Researcher: How does a small protein grip a site that mixes greasy side chains, positive charges and exposed backbone, each with different chemical needs? The target is Protein yippee-like: MEDLVGPRLYSCFNCRNHVSLHDDIISKAFQGRNGRAFLFSHAMNISVGPKEDRHLITGLHTVADIYCGDCREVLGWKYVRAYEASQKYKEGKFIFEKAKIVKENW

The starting design is a 71-residue minibinder: PPPPAERAAQRRLVREAMALFRRLEARGFDLMDMTYIEPDDDGYEVIYNIDGRPMTAAQLRAFNAKLRRLL

The predicted pose of the binder on its target:
């Protein structure tokens, strides 16, 4: 098995730093602050901001904004903790807002 | 695509959900999270499941019941 082309990437909209892989998408059916958002199992080249508790429609969550590691733009958030059992699958996972990422190497 | 009766039910139930969202937002709920909403080709709002498929009428009834319990 040899890929002739590297993985399909998403990059920071502002500085093109690589932040996630297309293959790591769990769901595209999320709502962010600035429109559609995608849930990812992994993120790279980001920093995690302060934790904040939020009452979401799906219940109480602890979340933290995530920032591009290079340019420091806010790109989405991390689910740090989900208090409802049905929402536990989100723990440790990352939201990238569609407007904050661009396709690269597609 | 769903039958016409199912589509009509979905559209009615989505309108109810949108009204419930406005009330919840007014009470301080954050509407970010899993439920994605986008209009279809005819301009009717559609609420999607996490799997990327439109919610069925049955799913919307259960969803709206959960929203009402939060009010």
């Amino acid at each position: 098995m040899e890929d002739l082309v590297g993985p399909r990437l998403y990059s920071c909209f502002n500085c093109r730093n690589h932040v996630s892989l297309h293959d790591d998408i769990i769901s595209k059916a999320f709502q962010g602050r600035n429109g559609r958002a995608f849930l990812f199992s992994h993120a790279m080249n980001i920093s995690v901001g302060p934790k904040e508790d939020r009452h979401l429609i799906t219940g109480l969550h602890t979340v933290a904004d995530i920032y591009c590691g290079d340019c420091r733009e806010v790109l989405g958030w991390k689910y740090v903790r989900a208090y409802e059992a049905s929402q536990k699958y989100k723990e440790g996972k990352f939201i990238f807002e569609k407007a904050k990422i661009v396709k690269e190497n597609w | 695509p769903p039958p016409p009766a199912e589509r009509a039910a979905q559209r009615r139930l989505v309108r109810e959900a949108m009204a419930l969202f406005r009330r919840l937002e007014a009470r301080g709920f954050d509407l970010m999270d899993m439920t994605y909403i986008e209009p279809d080709d005819d301009g009717y709002e559609v609420i999607y499941n996490i799997d990327g498929r439109p919610m069925t009428a049955a799913q919307l009834r259960a969803f709206n019941a959960k929203l009402r319990r939060l009010l």

Modeller: It has to cover nonpolar surface while giving partners to the polar groups it buries. All structures and outcomes here come from comparing computed predictions, not from measurement.

Researcher: In the first round, is the binder substitution T35Y predicted to strengthen or weaken binding?

Modeller: It is predicted to strengthen it, and becomes the current lead. Loop residue T35 only grazes target A29 and Q31. Y35 forms backbone hydrogen bonds with both and rests against target Q31 and I57. The larger ring plausibly bridges two target loops, though neighbouring contacts shift too.

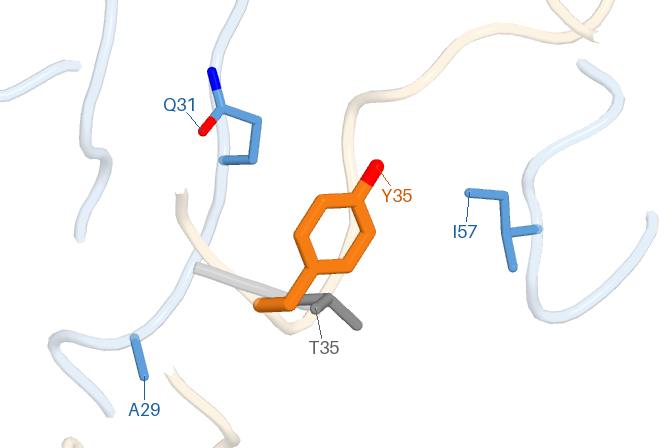
T35Y beside target A29, Q31 and I57, with the old side chain gray, the new one orange and target residues blue. Each close-up shows one of several predicted models, with close polar atoms joined by dashes; the discussion ignores those that don't recur across predictions.

Researcher: True or false: with K66P and L67P, binding stays about equal to the lead's?

Modeller: False; predicted binding is far worse. Both original residues lie in the second helix against target I57, and the variant has no reliable placement. Prolines lack the backbone NH that a helix needs, so they probably distort it.

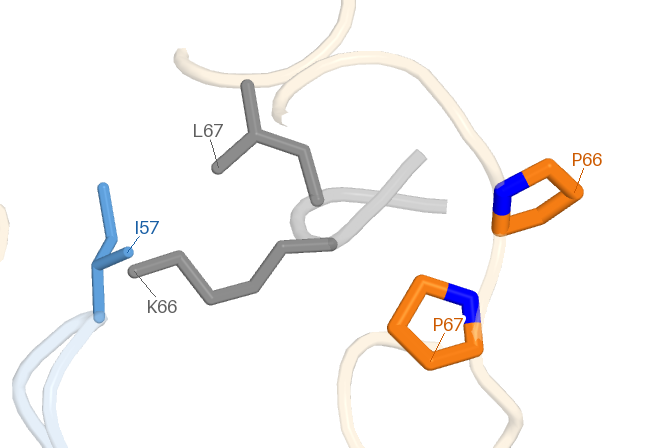
K66P and L67P near target I57, overlaid on the lead's pose.

Researcher: Evaluate D33Y with L67K: better, worse or equivalent?

Modeller: A far worse binder in the prediction, with no dependable bound arrangement. Loop residue D33 normally forms a salt bridge with target K90 and hydrogen bonds with target Q31, I57 and T58. The pair removes that charge and puts another beside the greasy target I57. Either could hurt.

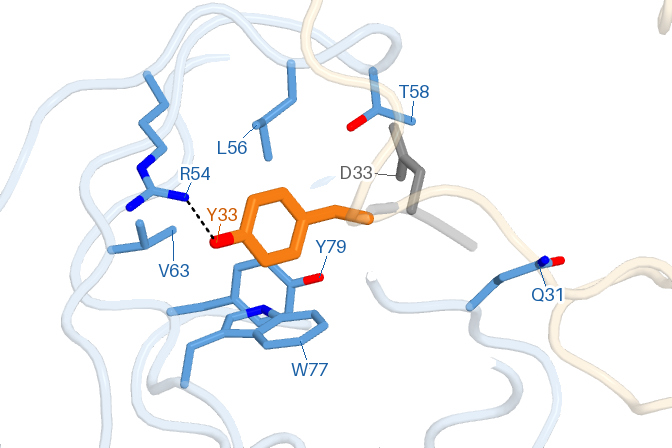
D33Y among target Q31, L56, T58 and Y79.

Researcher: What is the expected outcome of D33Q alone?

Modeller: Binding is likely much impaired, and the binder's placement becomes uncertain. Glutamine can hydrogen-bond, but it is longer and neutral, so it probably cannot replace aspartate between target T58 and K90.

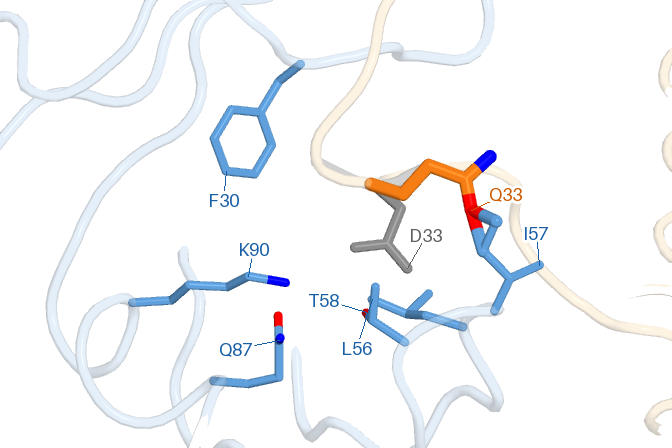
D33Q near target I57, T58 and K90.

Researcher: Does L67F strengthen or weaken predicted binding?

Modeller: It is predicted to weaken it greatly. Phenylalanine still meets target I57, but binder D33 loses its hydrogen bond to that residue's backbone, and binder Y36 leaves target Q31. The bulkier ring may shift the fit, at a cost that new contacts from binder I50 do not repay.

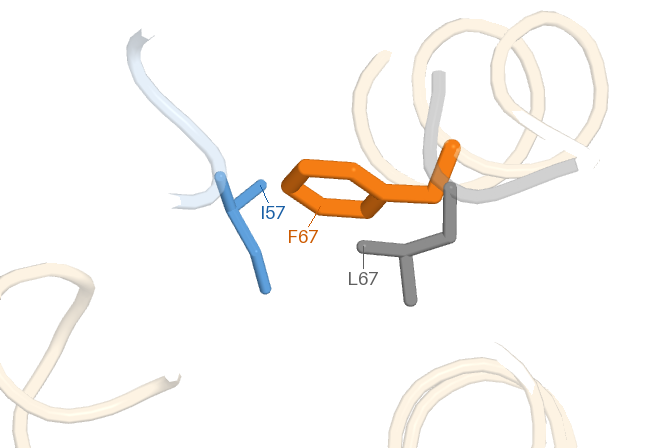
L67F beside target I57.

Researcher: Suppose I claim that the D33N variant and the lead bind about equally.

Modeller: False; the variant is predicted to bind far worse, and cannot be placed with confidence. Asparagine keeps aspartate's size and shape, which points to the negative charge, paired with target K90, as the missing ingredient.

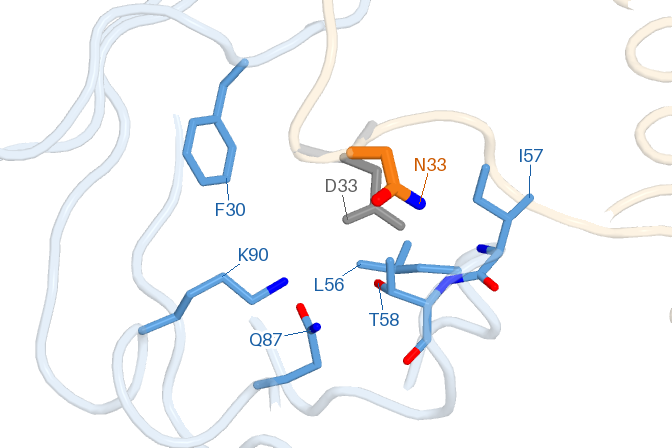
D33N near target I57, T58 and K90.

Researcher: Is Y36N better, worse or equivalent?

Modeller: A worse binder, as modelled. Loop residue Y36 lies against target A29, Q31 and R36. Asparagine gives up the Q31 contact while adding hydrogen bonds to the other two, and binder D33 loses its bond to the backbone of target I57. Extra hydrogen bonds need not mean a better interface.

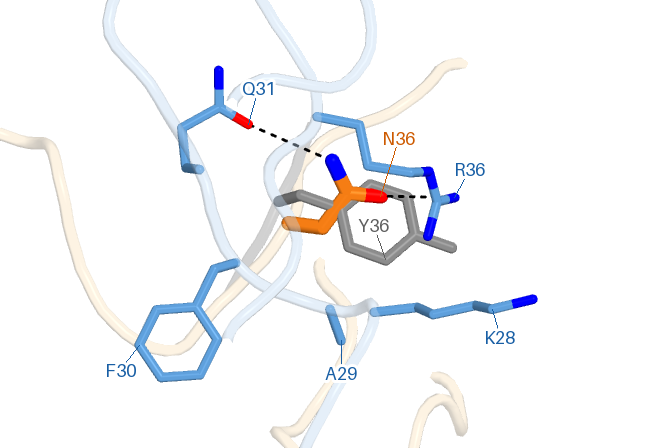
Y36N beside target A29, Q31 and R36.

Researcher: What should I expect from E38Y with L70M?

Modeller: Likely impaired binding. E38, on the first strand, just brushes target R36, and tyrosine finds no lasting partner there. In the second helix, methionine keeps leucine's contact with target I57. Binder D30 also packs less against target R54, but nothing singles out either substitution.

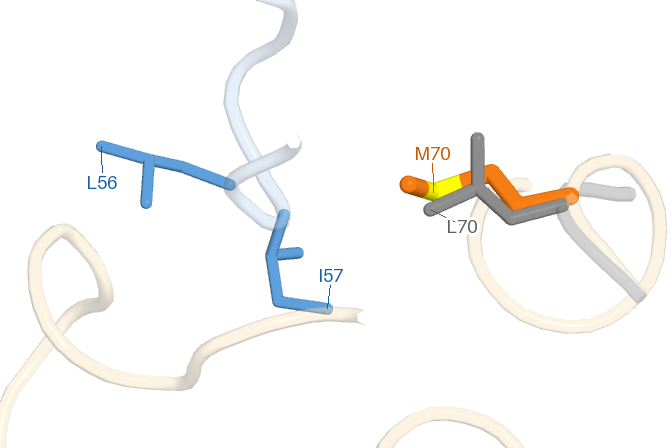
L70M near target L56 and I57.

Researcher: Do Y36N and L70E together strengthen or weaken binding?

Modeller: They are predicted to weaken it sharply, leaving no trustworthy pose. Y36N alone is less damaging, so L70E appears to add harm, probably by placing a charge where leucine covers target I57.

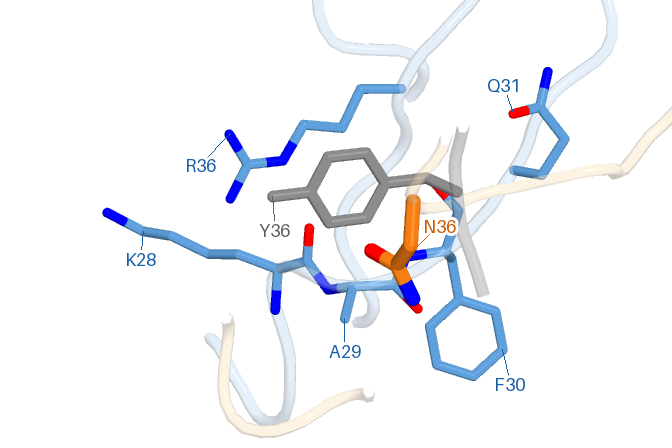
Y36N near target A29, Q31 and R36, overlaid on the lead's pose.

Researcher: True or false: D30E with L67H leaves binding about the same?

Modeller: False; computed binding is far worse. Loop residue D30 pairs with target R54 and bonds to the backbone of target H55. Glutamate keeps both, adding a salt bridge to target R33 and a backbone bond to target I57. Histidine still touches that isoleucine, but binder D33 loses its bonds to the backbone of target I57 and T58. A polar ring may suit this spot poorly, though neither substitution is isolated.

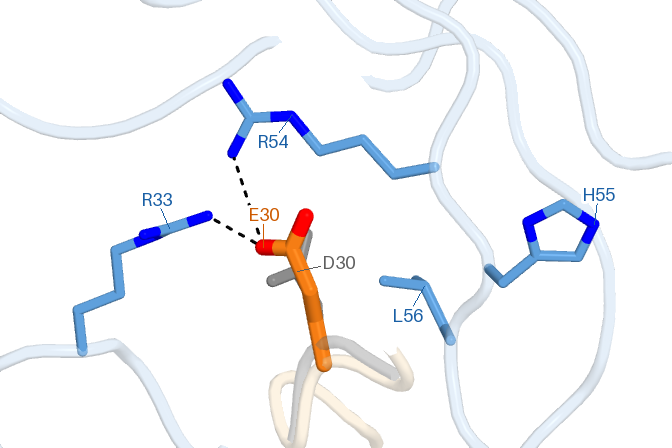
D30E beside target R33, R54 and H55.

Researcher: How does M32T rate: better, worse or equivalent?

Modeller: A better binder by prediction, and it joins T35Y in the current lead. In the loop, M32 leans on target R33 and W77. Threonine keeps both and adds target G32, while binder D33 gains contact with target L56. The shorter side chain may let the loop settle closer.

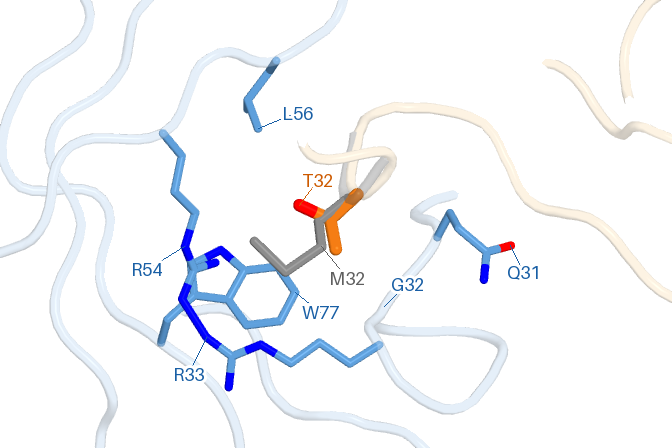
M32T among target G32, R33 and W77.

Researcher: What is expected of M34Y with Y36A?

Modeller: Likely improved binding, and both are carried forward. Y34 covers target F30 and T58 from the loop, as methionine does. A36 gives up target Q31 and R36 but gains a backbone bond with target A29. Binder E38 now forms a salt bridge with target R36, although binder Y35 loses its two backbone bonds. Alanine may make room for the glutamate, but the credit belongs to the pair.

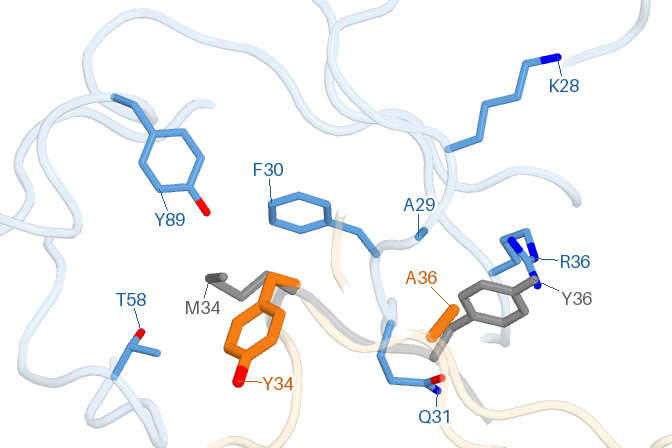
M34Y and Y36A near target A29, F30, R36 and T58.

Researcher: Would Y34F with I37L strengthen or weaken binding?

Modeller: The prediction is much weaker binding. Phenylalanine still meets target F30 and T58, and position 37, on the first strand, keeps its backbone bond to target Q31. The contacts do not explain the drop. Losing the hydroxyl or isoleucine's strand-favouring branch could matter.

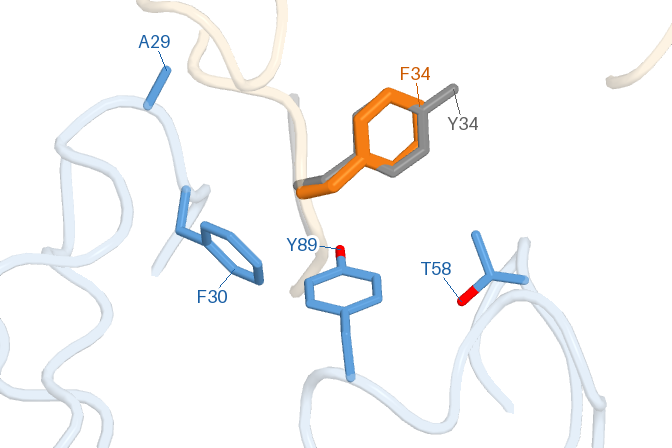
Y34F beside target F30, T58 and Y89.

Researcher: True or false: the E38Y variant binds about as well as the current lead?

Modeller: False; it is predicted to bind worse. Tyrosine still lies against target R36 but cannot form glutamate's salt bridge, which suggests that the charge is useful here.

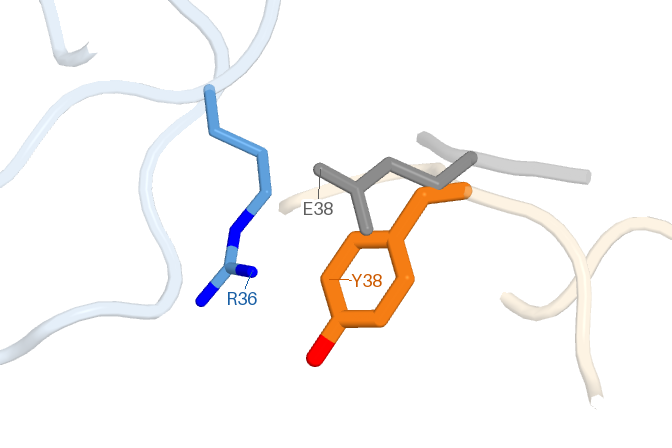
E38Y beside target R36.

Researcher: Is L70H better, worse or equivalent?

Modeller: A worse binder, as computed. Histidine keeps the contact with target I57 and adds a hydrogen bond to its backbone. That bond may not repay the cost of taking a polar ring out of water.

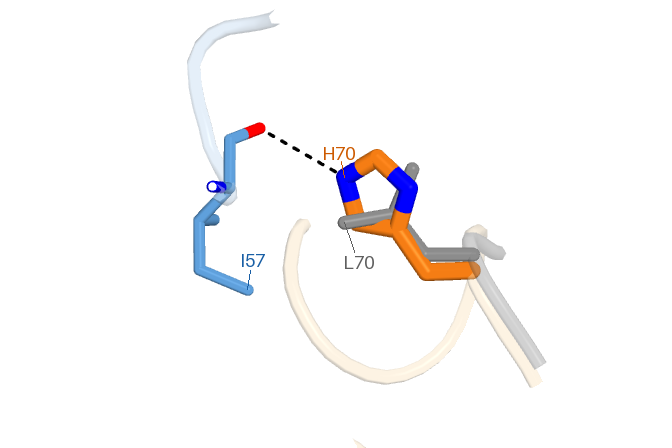
L70H beside target I57.

Researcher: What is the expected outcome of L67F on this lead?

Modeller: Likely impaired binding. The ring reaches target T58 as well as I57, but binder D33 loses its bond to the backbone of target T58 and its contact with target L56. Again, extra bulk seems to unsettle the binding loop.

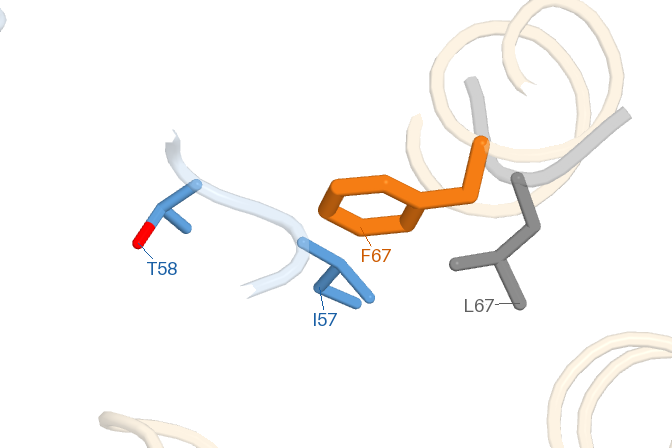
L67F near target I57 and T58.

Researcher: Does Y34R strengthen or weaken binding?

Modeller: It is predicted to weaken it greatly. Arginine still touches target F30 and T58, while binder Y35 regains backbone bonds and binder A36 loses one. A flexible, charged chain is probably a poor cover for the ring of target F30.

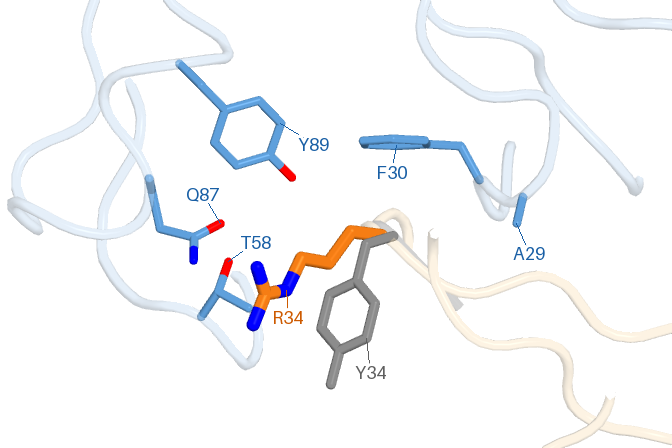
Y34R among target F30, T58 and Y89.

Researcher: True or false: Y34P leaves binding about unchanged?

Modeller: False; modelled binding is far worse. Proline also contacts target F30 and T58, but binder Y35 comes away from target Q31 and I57, and binder D33 loses its bond to the backbone of target T58. Proline's constrained backbone probably reshapes the loop.

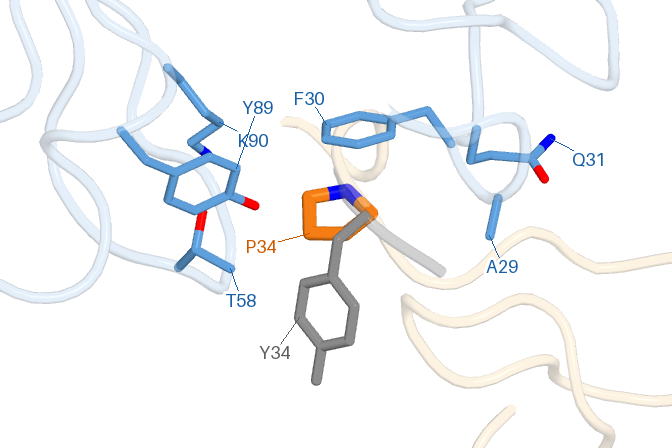
Y34P near target F30, Q31 and T58.

Researcher: Which design comes out best overall?

Modeller: The one carrying M32T, M34Y, T35Y and Y36A, which has a confidently modelled interface and is predicted to bind far better than the start: PPPPAERAAQRRLVREAMALFRRLEARGFDLTDYYAIEPDDDGYEVIYNIDGRPMTAAQLRAFNAKLRRLL

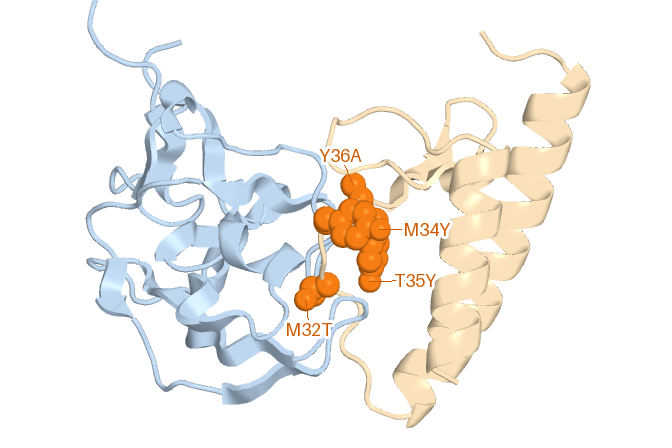
The final complex, with the target pale blue, the binder pale orange and side chains that differ from the start as orange spheres.

Researcher: So what does this target want from a binder?

Modeller: The predictions favour a loop that hydrogen-bonds to the backbone of target A29, Q31 and H55, with acidic residues facing the positive charges. Binder D33, between target T58 and K90, has the strongest case, since even its amide counterpart fares badly. Binder E38 pairs with target R36, and binder D30 with target R54. Within the loop, the favoured choices are threonine at 32, tyrosine at 35, and tyrosine at 34 together with alanine at 36.

Around target I57, the predictions favour leucines at binder positions 67 and 70. They argue against extra bulk at 67, polar groups at 70, prolines in that helix, arginine or proline at 34, and giving up the charge at 33 or 38.